The target was a KTSC domain-containing protein from Phyllobacteriaceae, possibly a single domain of it: MPAPLPQRAPRLRGAVPRIRRQPIRSTSIHEVGYDPDTRMLDVKFIGGGLYRYADVPPFLHEALLIAPSPGRFVNERIRGRFGCHRIG

The starting design was a 71-residue minibinder: MSLKERAEALLDEIIVAHFELKADPSDENREKLQRLKKEFLRTLTLLADEESAEAAERIHSRFMNFLEENQ

Folding the sequences together gives this model.
Amino acid sequence: MPAPLPQRAPRLRGAVPRIRRQPIRSTSIHEVGYDPDTRMLDVKFIGGGLYRYADVPPFLHEALLIAPSPGRFVNERIRGRFGCHRIG
Amino acid sequence: MSLKERAEALLDEIIVAHFELKADPSDENREKLQRLKKEFLRTLTLLADEESAEAAERIHSRFMNFLEENQ
């Protein structure tokens, strides 16, 4: 099952600050970006949108980068636990 | 053992493994440190989910401070 399907998330209004993203080896996630100052985690899904998760602790971003299945990690550890906006 | 106690124990093991690797930079010691770091991050993730996100962040900060001081 593709990990995580985009949640129903409101679109973020106004100008959206950019976060540099890097590719990740995954069947469901194309790129991941993280800003430790604002604790925002961006996840761009393969074939899907770009979502921003708020207040994500730095260690969870580190754990995502080394997860055996990054898509499953987002679904099990991020989705539904952190505020989420669609930004693309 | 609680997830917090396990995370703290893993940090102690990482500190020891760090200095073991510094003293003997072998593939075996490098792999040991890598395994401990992965288990540590996994344990922090579980701790944050199941017991205390605050404790997970605090223990992670101790790890990052250690790395900064002992590059």

The target site comprised the helical residues Pro58, Phe59, Leu60, Glu62, Ala63, Ile66, Phe73 and Arg77, together with Arg39 on a strand and Pro57, Arg81 and Phe82 in loops. All structures and binding effects described here were computed, and would need confirming by experiment. Each binder variant was made from, and compared with, the current lead, meaning the best design up to that point.

The substitution p.Leu41Gln, in helix 2, reduced predicted binding and was discarded. It exchanged a hydrophobic side chain for a polar amide, but neither design could be placed reliably on the target, so contacts offered no explanation.

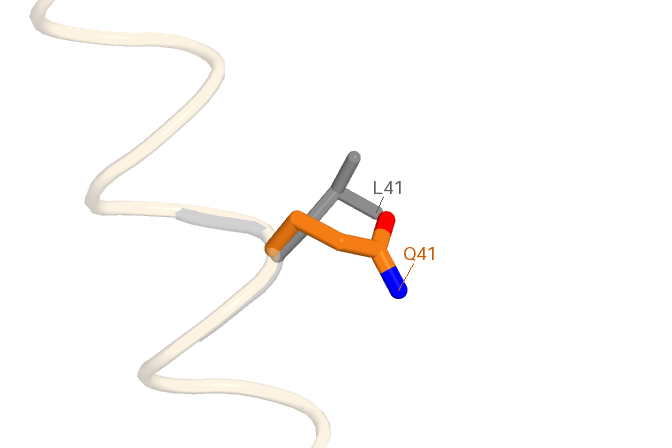
The p.Leu41Gln site, with the old binder laid onto the new pose and no target residue near enough to draw; close-ups show old side chains in gray, new ones in orange and target residues in blue. These views use one predicted model apiece and draw its polar contacts as dashes; the description keeps to bonds found in a majority of the models.

With p.Ala53Met, in helix 3, predicted binding was greatly improved, and this variant became the current lead. A credible binding mode emerged, with the methionine against target Phe59. Its long, flexible side chain probably reached a nonpolar surface that alanine could not.

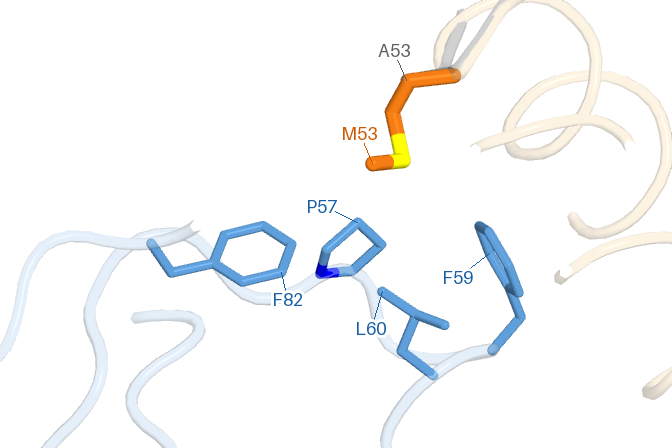
Substitution p.Ala53Met beside target Pro57, Phe59, Leu60 and Phe82.

The helix 2 variant p.Leu44Phe was expected to be a much weaker binder. Leucine had rested on target Phe59, whereas phenylalanine left the binder's placement uncertain. The rigid ring may have been too bulky for the space.

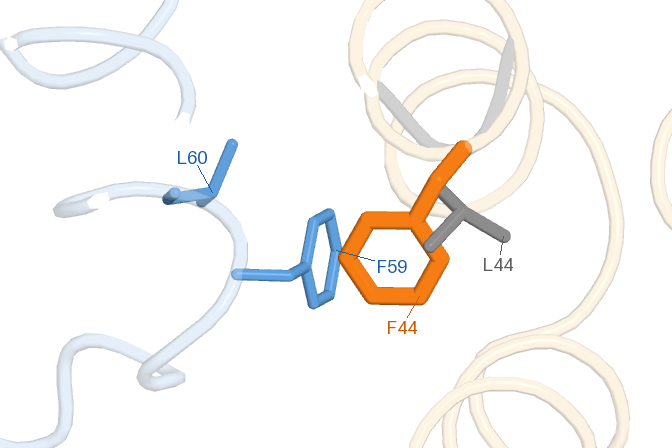
The p.Leu44Phe variant laid onto the earlier pose, with target Phe59 and Leu60.

At the neighbouring position, p.Thr45Val was superior by the score and was retained. Both side chains lay against target Phe73 and Arg77, although binder Asp49 lost its packing with that arginine. Replacing a hydroxyl with a methyl preserved the branched shape and presumably suited the aromatic neighbour better.

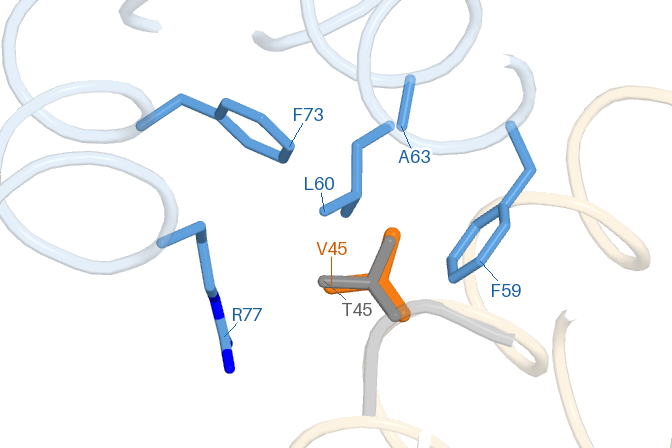
Substitution p.Thr45Val among target Phe59, Leu60, Ala63, Phe73 and Arg77.

In helix 3, p.His60Gln sharply reduced predicted binding. Glutamine still touched target Pro58 and Phe59, but hydrogen-bonded to the Phe59 backbone, whereas histidine had bonded to target Glu62. Binder Val45 gained contact with Phe59 as binder Glu57 lost it. The bond to Glu62, or the fit of the imidazole ring, appeared hard to replace.

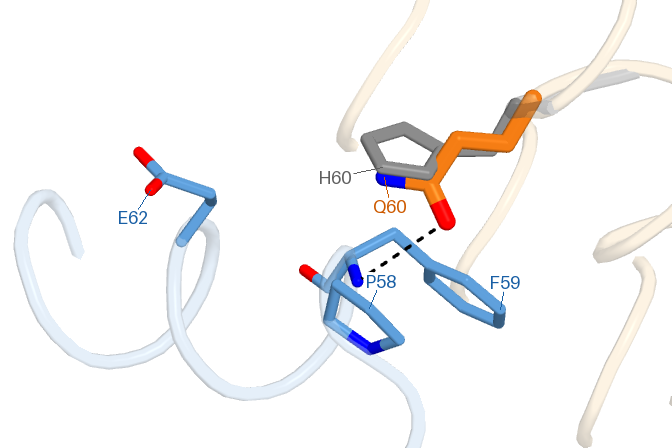
Substitution p.His60Gln with target Pro58, Phe59 and Glu62.

The substitution p.Asp49Glu, in helix 2, left predicted binding essentially unchanged and was not adopted. Aspartate had formed a salt bridge with target Arg77; glutamate kept it, packed against that residue and also paired with target Arg81. The cost of ordering a longer side chain may have cancelled these gains.

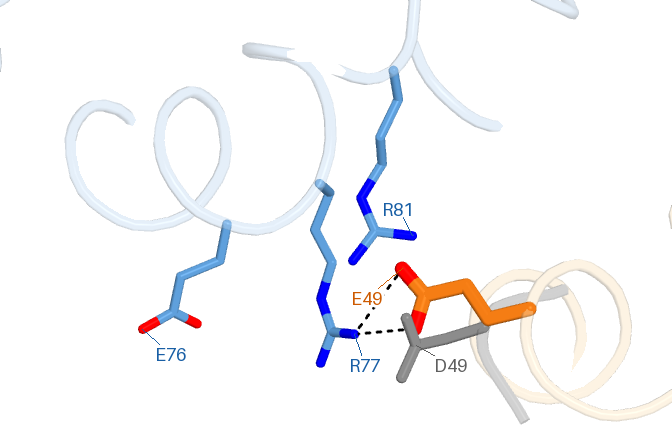
Substitution p.Asp49Glu near target Glu76, Arg77 and Arg81.

A variant combining p.Leu41Val, p.Val45Ile, p.Leu46Val and p.Asp49Leu in helix 2 was far inferior by the score, and no dependable complex was modelled. In the current lead, Leu41 had contacted target Phe59, Glu62 and Ile66, and Val45 target Phe73 and Arg77. Binder Leu46 had grazed that arginine, and Asp49 had paired with its charge. Altered shape, the lost salt bridge or added β-branching in a helix could each have contributed.

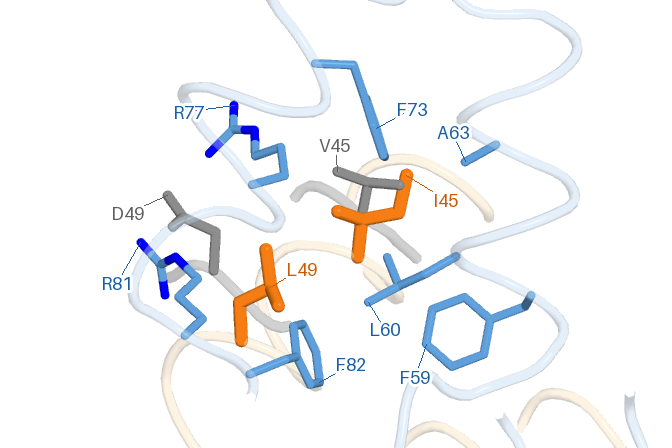
Substitutions p.Val45Ile and p.Asp49Leu with target residues including Phe59, Phe73, Arg77 and Arg81.

Together, p.Lys38Leu in helix 2 and p.Met53Gln, p.Ala56Asn and p.Glu57Lys in helix 3 greatly reduced predicted binding. Binder Lys38 had lain against target Ile66 and the other residues against target Phe59, with Glu57 also meeting target Pro57 and forming a salt bridge to Arg39. The binder now sat differently, and none of the replacements held a stable contact. Polar amides beside Phe59 and a reversed charge beside Arg39 were plausible but inseparable causes.

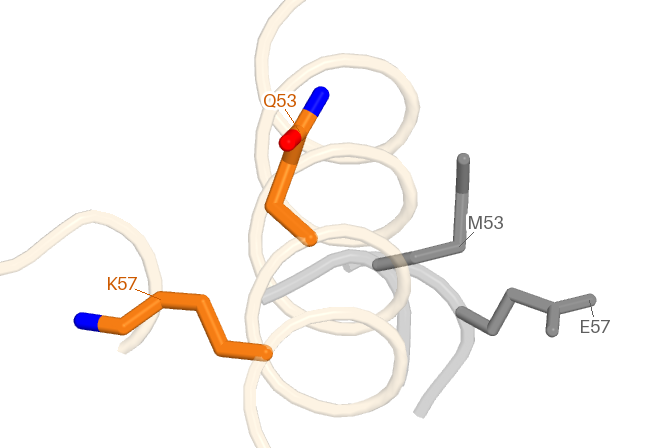
Substitutions p.Met53Gln and p.Glu57Lys, with the old binder laid onto the new pose and no target residue within drawing range.

The variant p.Glu57Asp was expected to be a stronger binder and became the current lead. Aspartate preserved the salt bridge to target Arg39 and the contact with Pro57, but no longer touched Phe59. Meanwhile, binder Val45 reached target Phe59, and binder Met53 reached target Leu60. The shorter acid may have let the hydrophobic surfaces settle closer together.

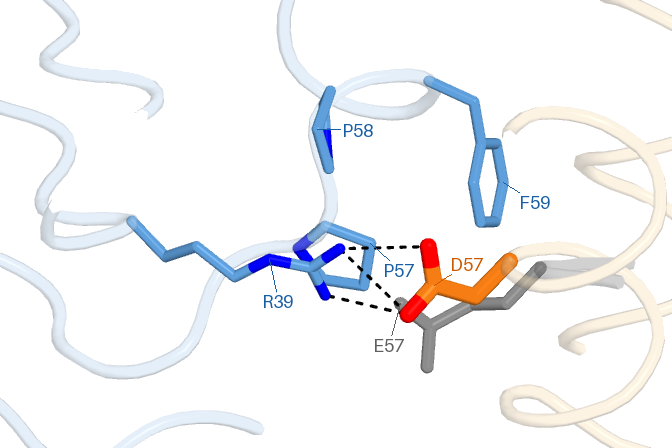
Substitution p.Glu57Asp beside target Arg39, Pro57, Pro58 and Phe59.

With p.Leu44Met, predicted binding was reduced. Both residues contacted target Phe59, so the contacts alone did not explain the difference. Taken with the phenylalanine variant, the result suggested a preference for the compact, branched shape of leucine.

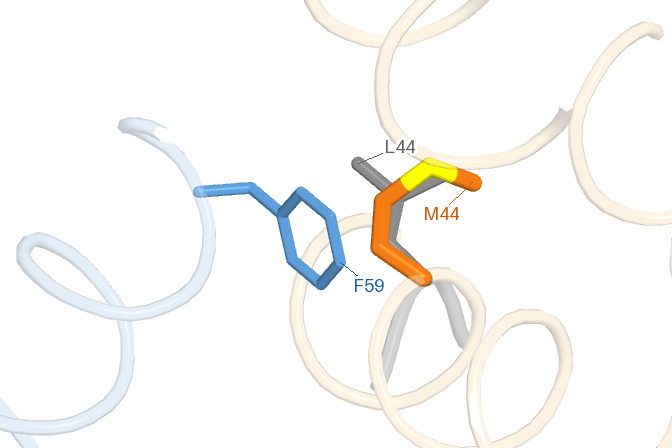
Substitution p.Leu44Met next to target Phe59.

The substitution p.Val45Ala proved markedly inferior by the score. Valine had spanned target Phe59, Phe73 and Arg77, whereas alanine met only Arg77, through packing and a backbone hydrogen bond. Binder Leu41 also lost contact with Phe59. A lone methyl group was probably too small to fill the space by the aromatic rings.

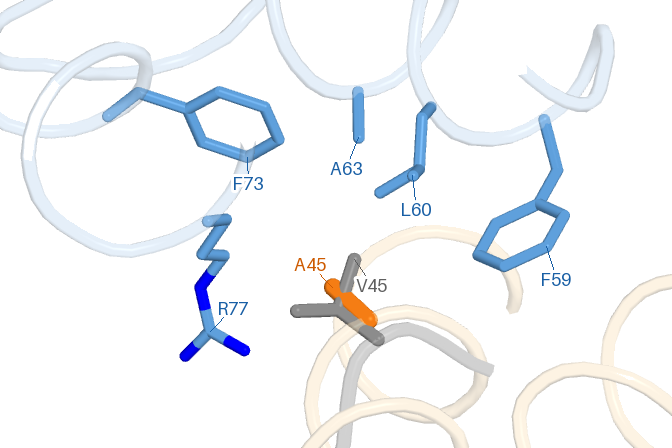
Substitution p.Val45Ala among target Phe59, Leu60, Ala63, Phe73 and Arg77.

In helix 1, p.Phe19Met made little difference to predicted binding, and the current lead stood. Neither hydrophobic side chain engaged the target consistently, as expected of a position outside the interface.

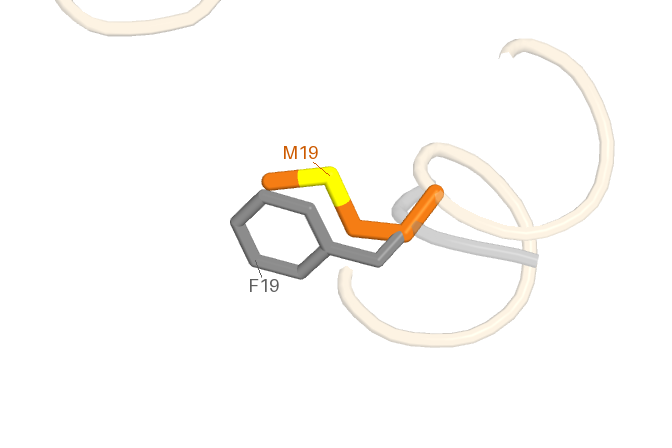
The p.Phe19Met site, with no target residue close enough to draw.

Also in helix 1, p.Glu13Gln was comparable by the score and was not kept. It removed a negative charge, but neither the acid nor the amide had a persistent partner on the target.

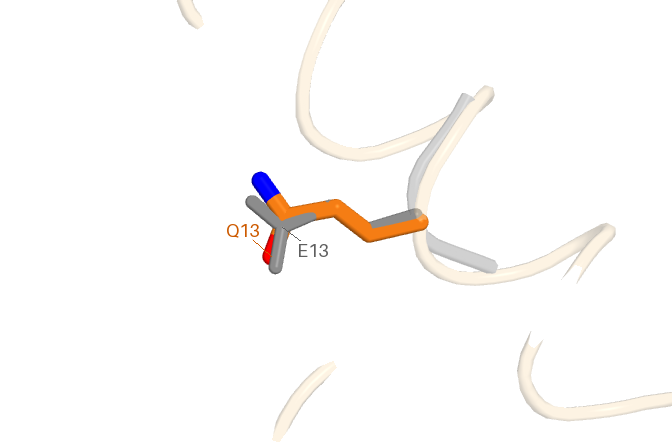
The p.Glu13Gln site, with no target residue within drawing range.

The combination of p.Leu41Ala, p.Leu44Ala, p.Asp49Thr and p.Met53Arg was expected to give a far weaker binder. Both leucines and the methionine had surrounded target Phe59, the methionine also touching target Pro57, Leu60 and Phe82, while the aspartate had by now paired with target Arg77 and Arg81. The variant adopted another orientation, without lasting contacts at these positions. Loss of hydrophobic packing and charge pairing was a likely cause, although no single substitution could be blamed.

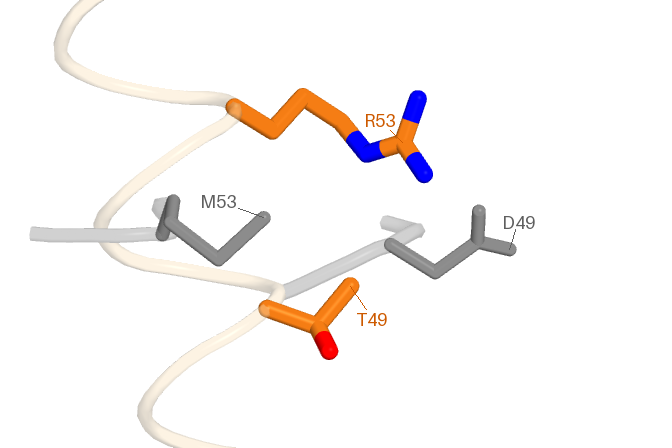
Substitutions p.Met53Arg and p.Asp49Thr, with the old binder laid onto the new pose and no target residue near enough to draw.

The combination of p.Phe19Met, p.Leu46Lys, p.Asp49Tyr and p.Met64Lys improved predicted binding, and all were carried forward. Binder Tyr49 exchanged the aspartate's salt bridges for packing against target Leu60, Arg77 and Arg81 and a hydrogen bond to the Arg77 backbone. In helix 3, binder Lys64 formed a salt bridge with target Glu62, which methionine had only brushed. Binder positions 19 and 46 had no regular contact before or after, and Asp57 lost its packing with target Pro57. The tyrosine and the new ion pair were the likeliest contributors, but neither was tested alone.

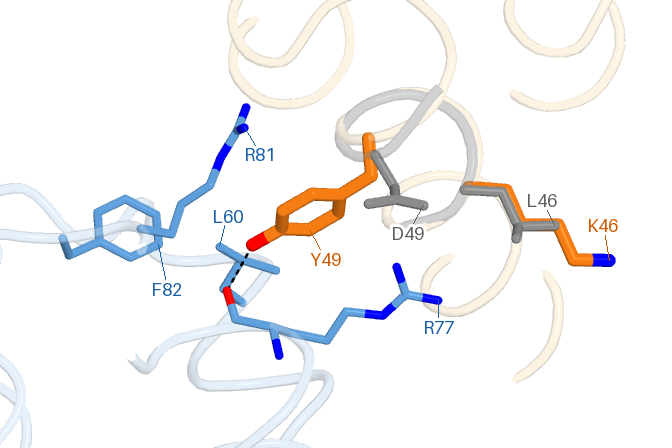
Substitutions p.Asp49Tyr and p.Leu46Lys with target Leu60, Arg77, Arg81 and Phe82.

The variant p.Asp57Phe was inferior by the score. The ring lay against target Arg39, Pro57 and Phe59, but the salt bridge was gone. Binder Leu41 and Val45 lost contact with Phe59, and binder Met53 with Pro57, although Val45 gained target Leu60. A complementary charge appeared more useful here than added bulk.

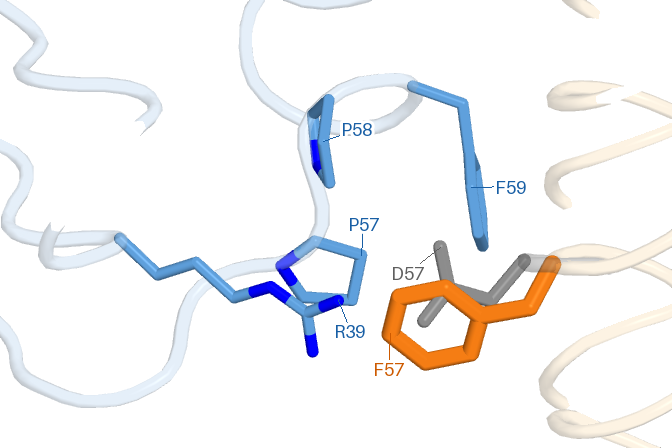
Substitution p.Asp57Phe beside target Arg39, Pro57, Pro58 and Phe59.

The best design overall therefore carried p.Phe19Met, p.Thr45Val, p.Leu46Lys, p.Asp49Tyr, p.Ala53Met, p.Glu57Asp and p.Met64Lys. Its interface was modelled with confidence, and it was expected to be a far stronger binder than the starting design. Its sequence was: MSLKERAEALLDEIIVAHMELKADPSDENREKLQRLKKEFLRTLVKLAYEESMEAADRIHSRFKNFLEENQ

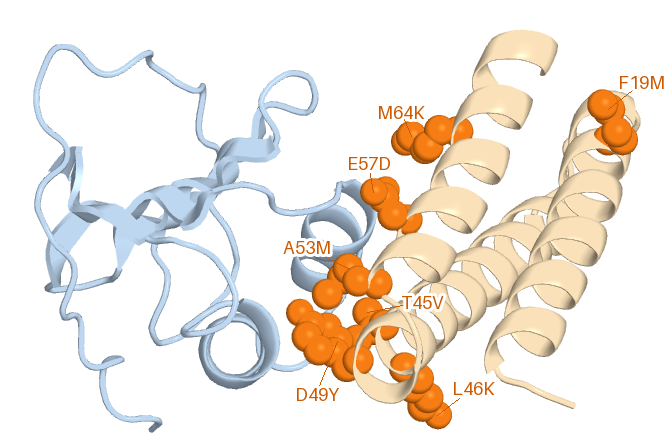
The final complex, with the target in pale blue, the binder in pale orange and side chains differing from the start as orange spheres.

Overall, the predictions favoured a closely fitted hydrophobic surface around target Phe59, built from binder Leu41, Leu44, Val45 and Ala48 in helix 2 and Met53 and Ala56 in helix 3. Among the residues tried, they preferred a long nonpolar side chain at binder position 53, leucine at 44 and valine at 45. Around this core, they favoured a short acid at 57 facing target Arg39 and histidine at 60 bonded to target Glu62. Tyrosine at 49, against target Arg77 and Arg81, and lysine at 64, opposite Glu62, were supported only as part of a group. The predictions argued against shrinking the core side chains or making them polar, placing an aromatic ring at 44, and giving up the acid at 57 or the histidine at 60. The single substitutions tried in helix 1 offered no predicted gain.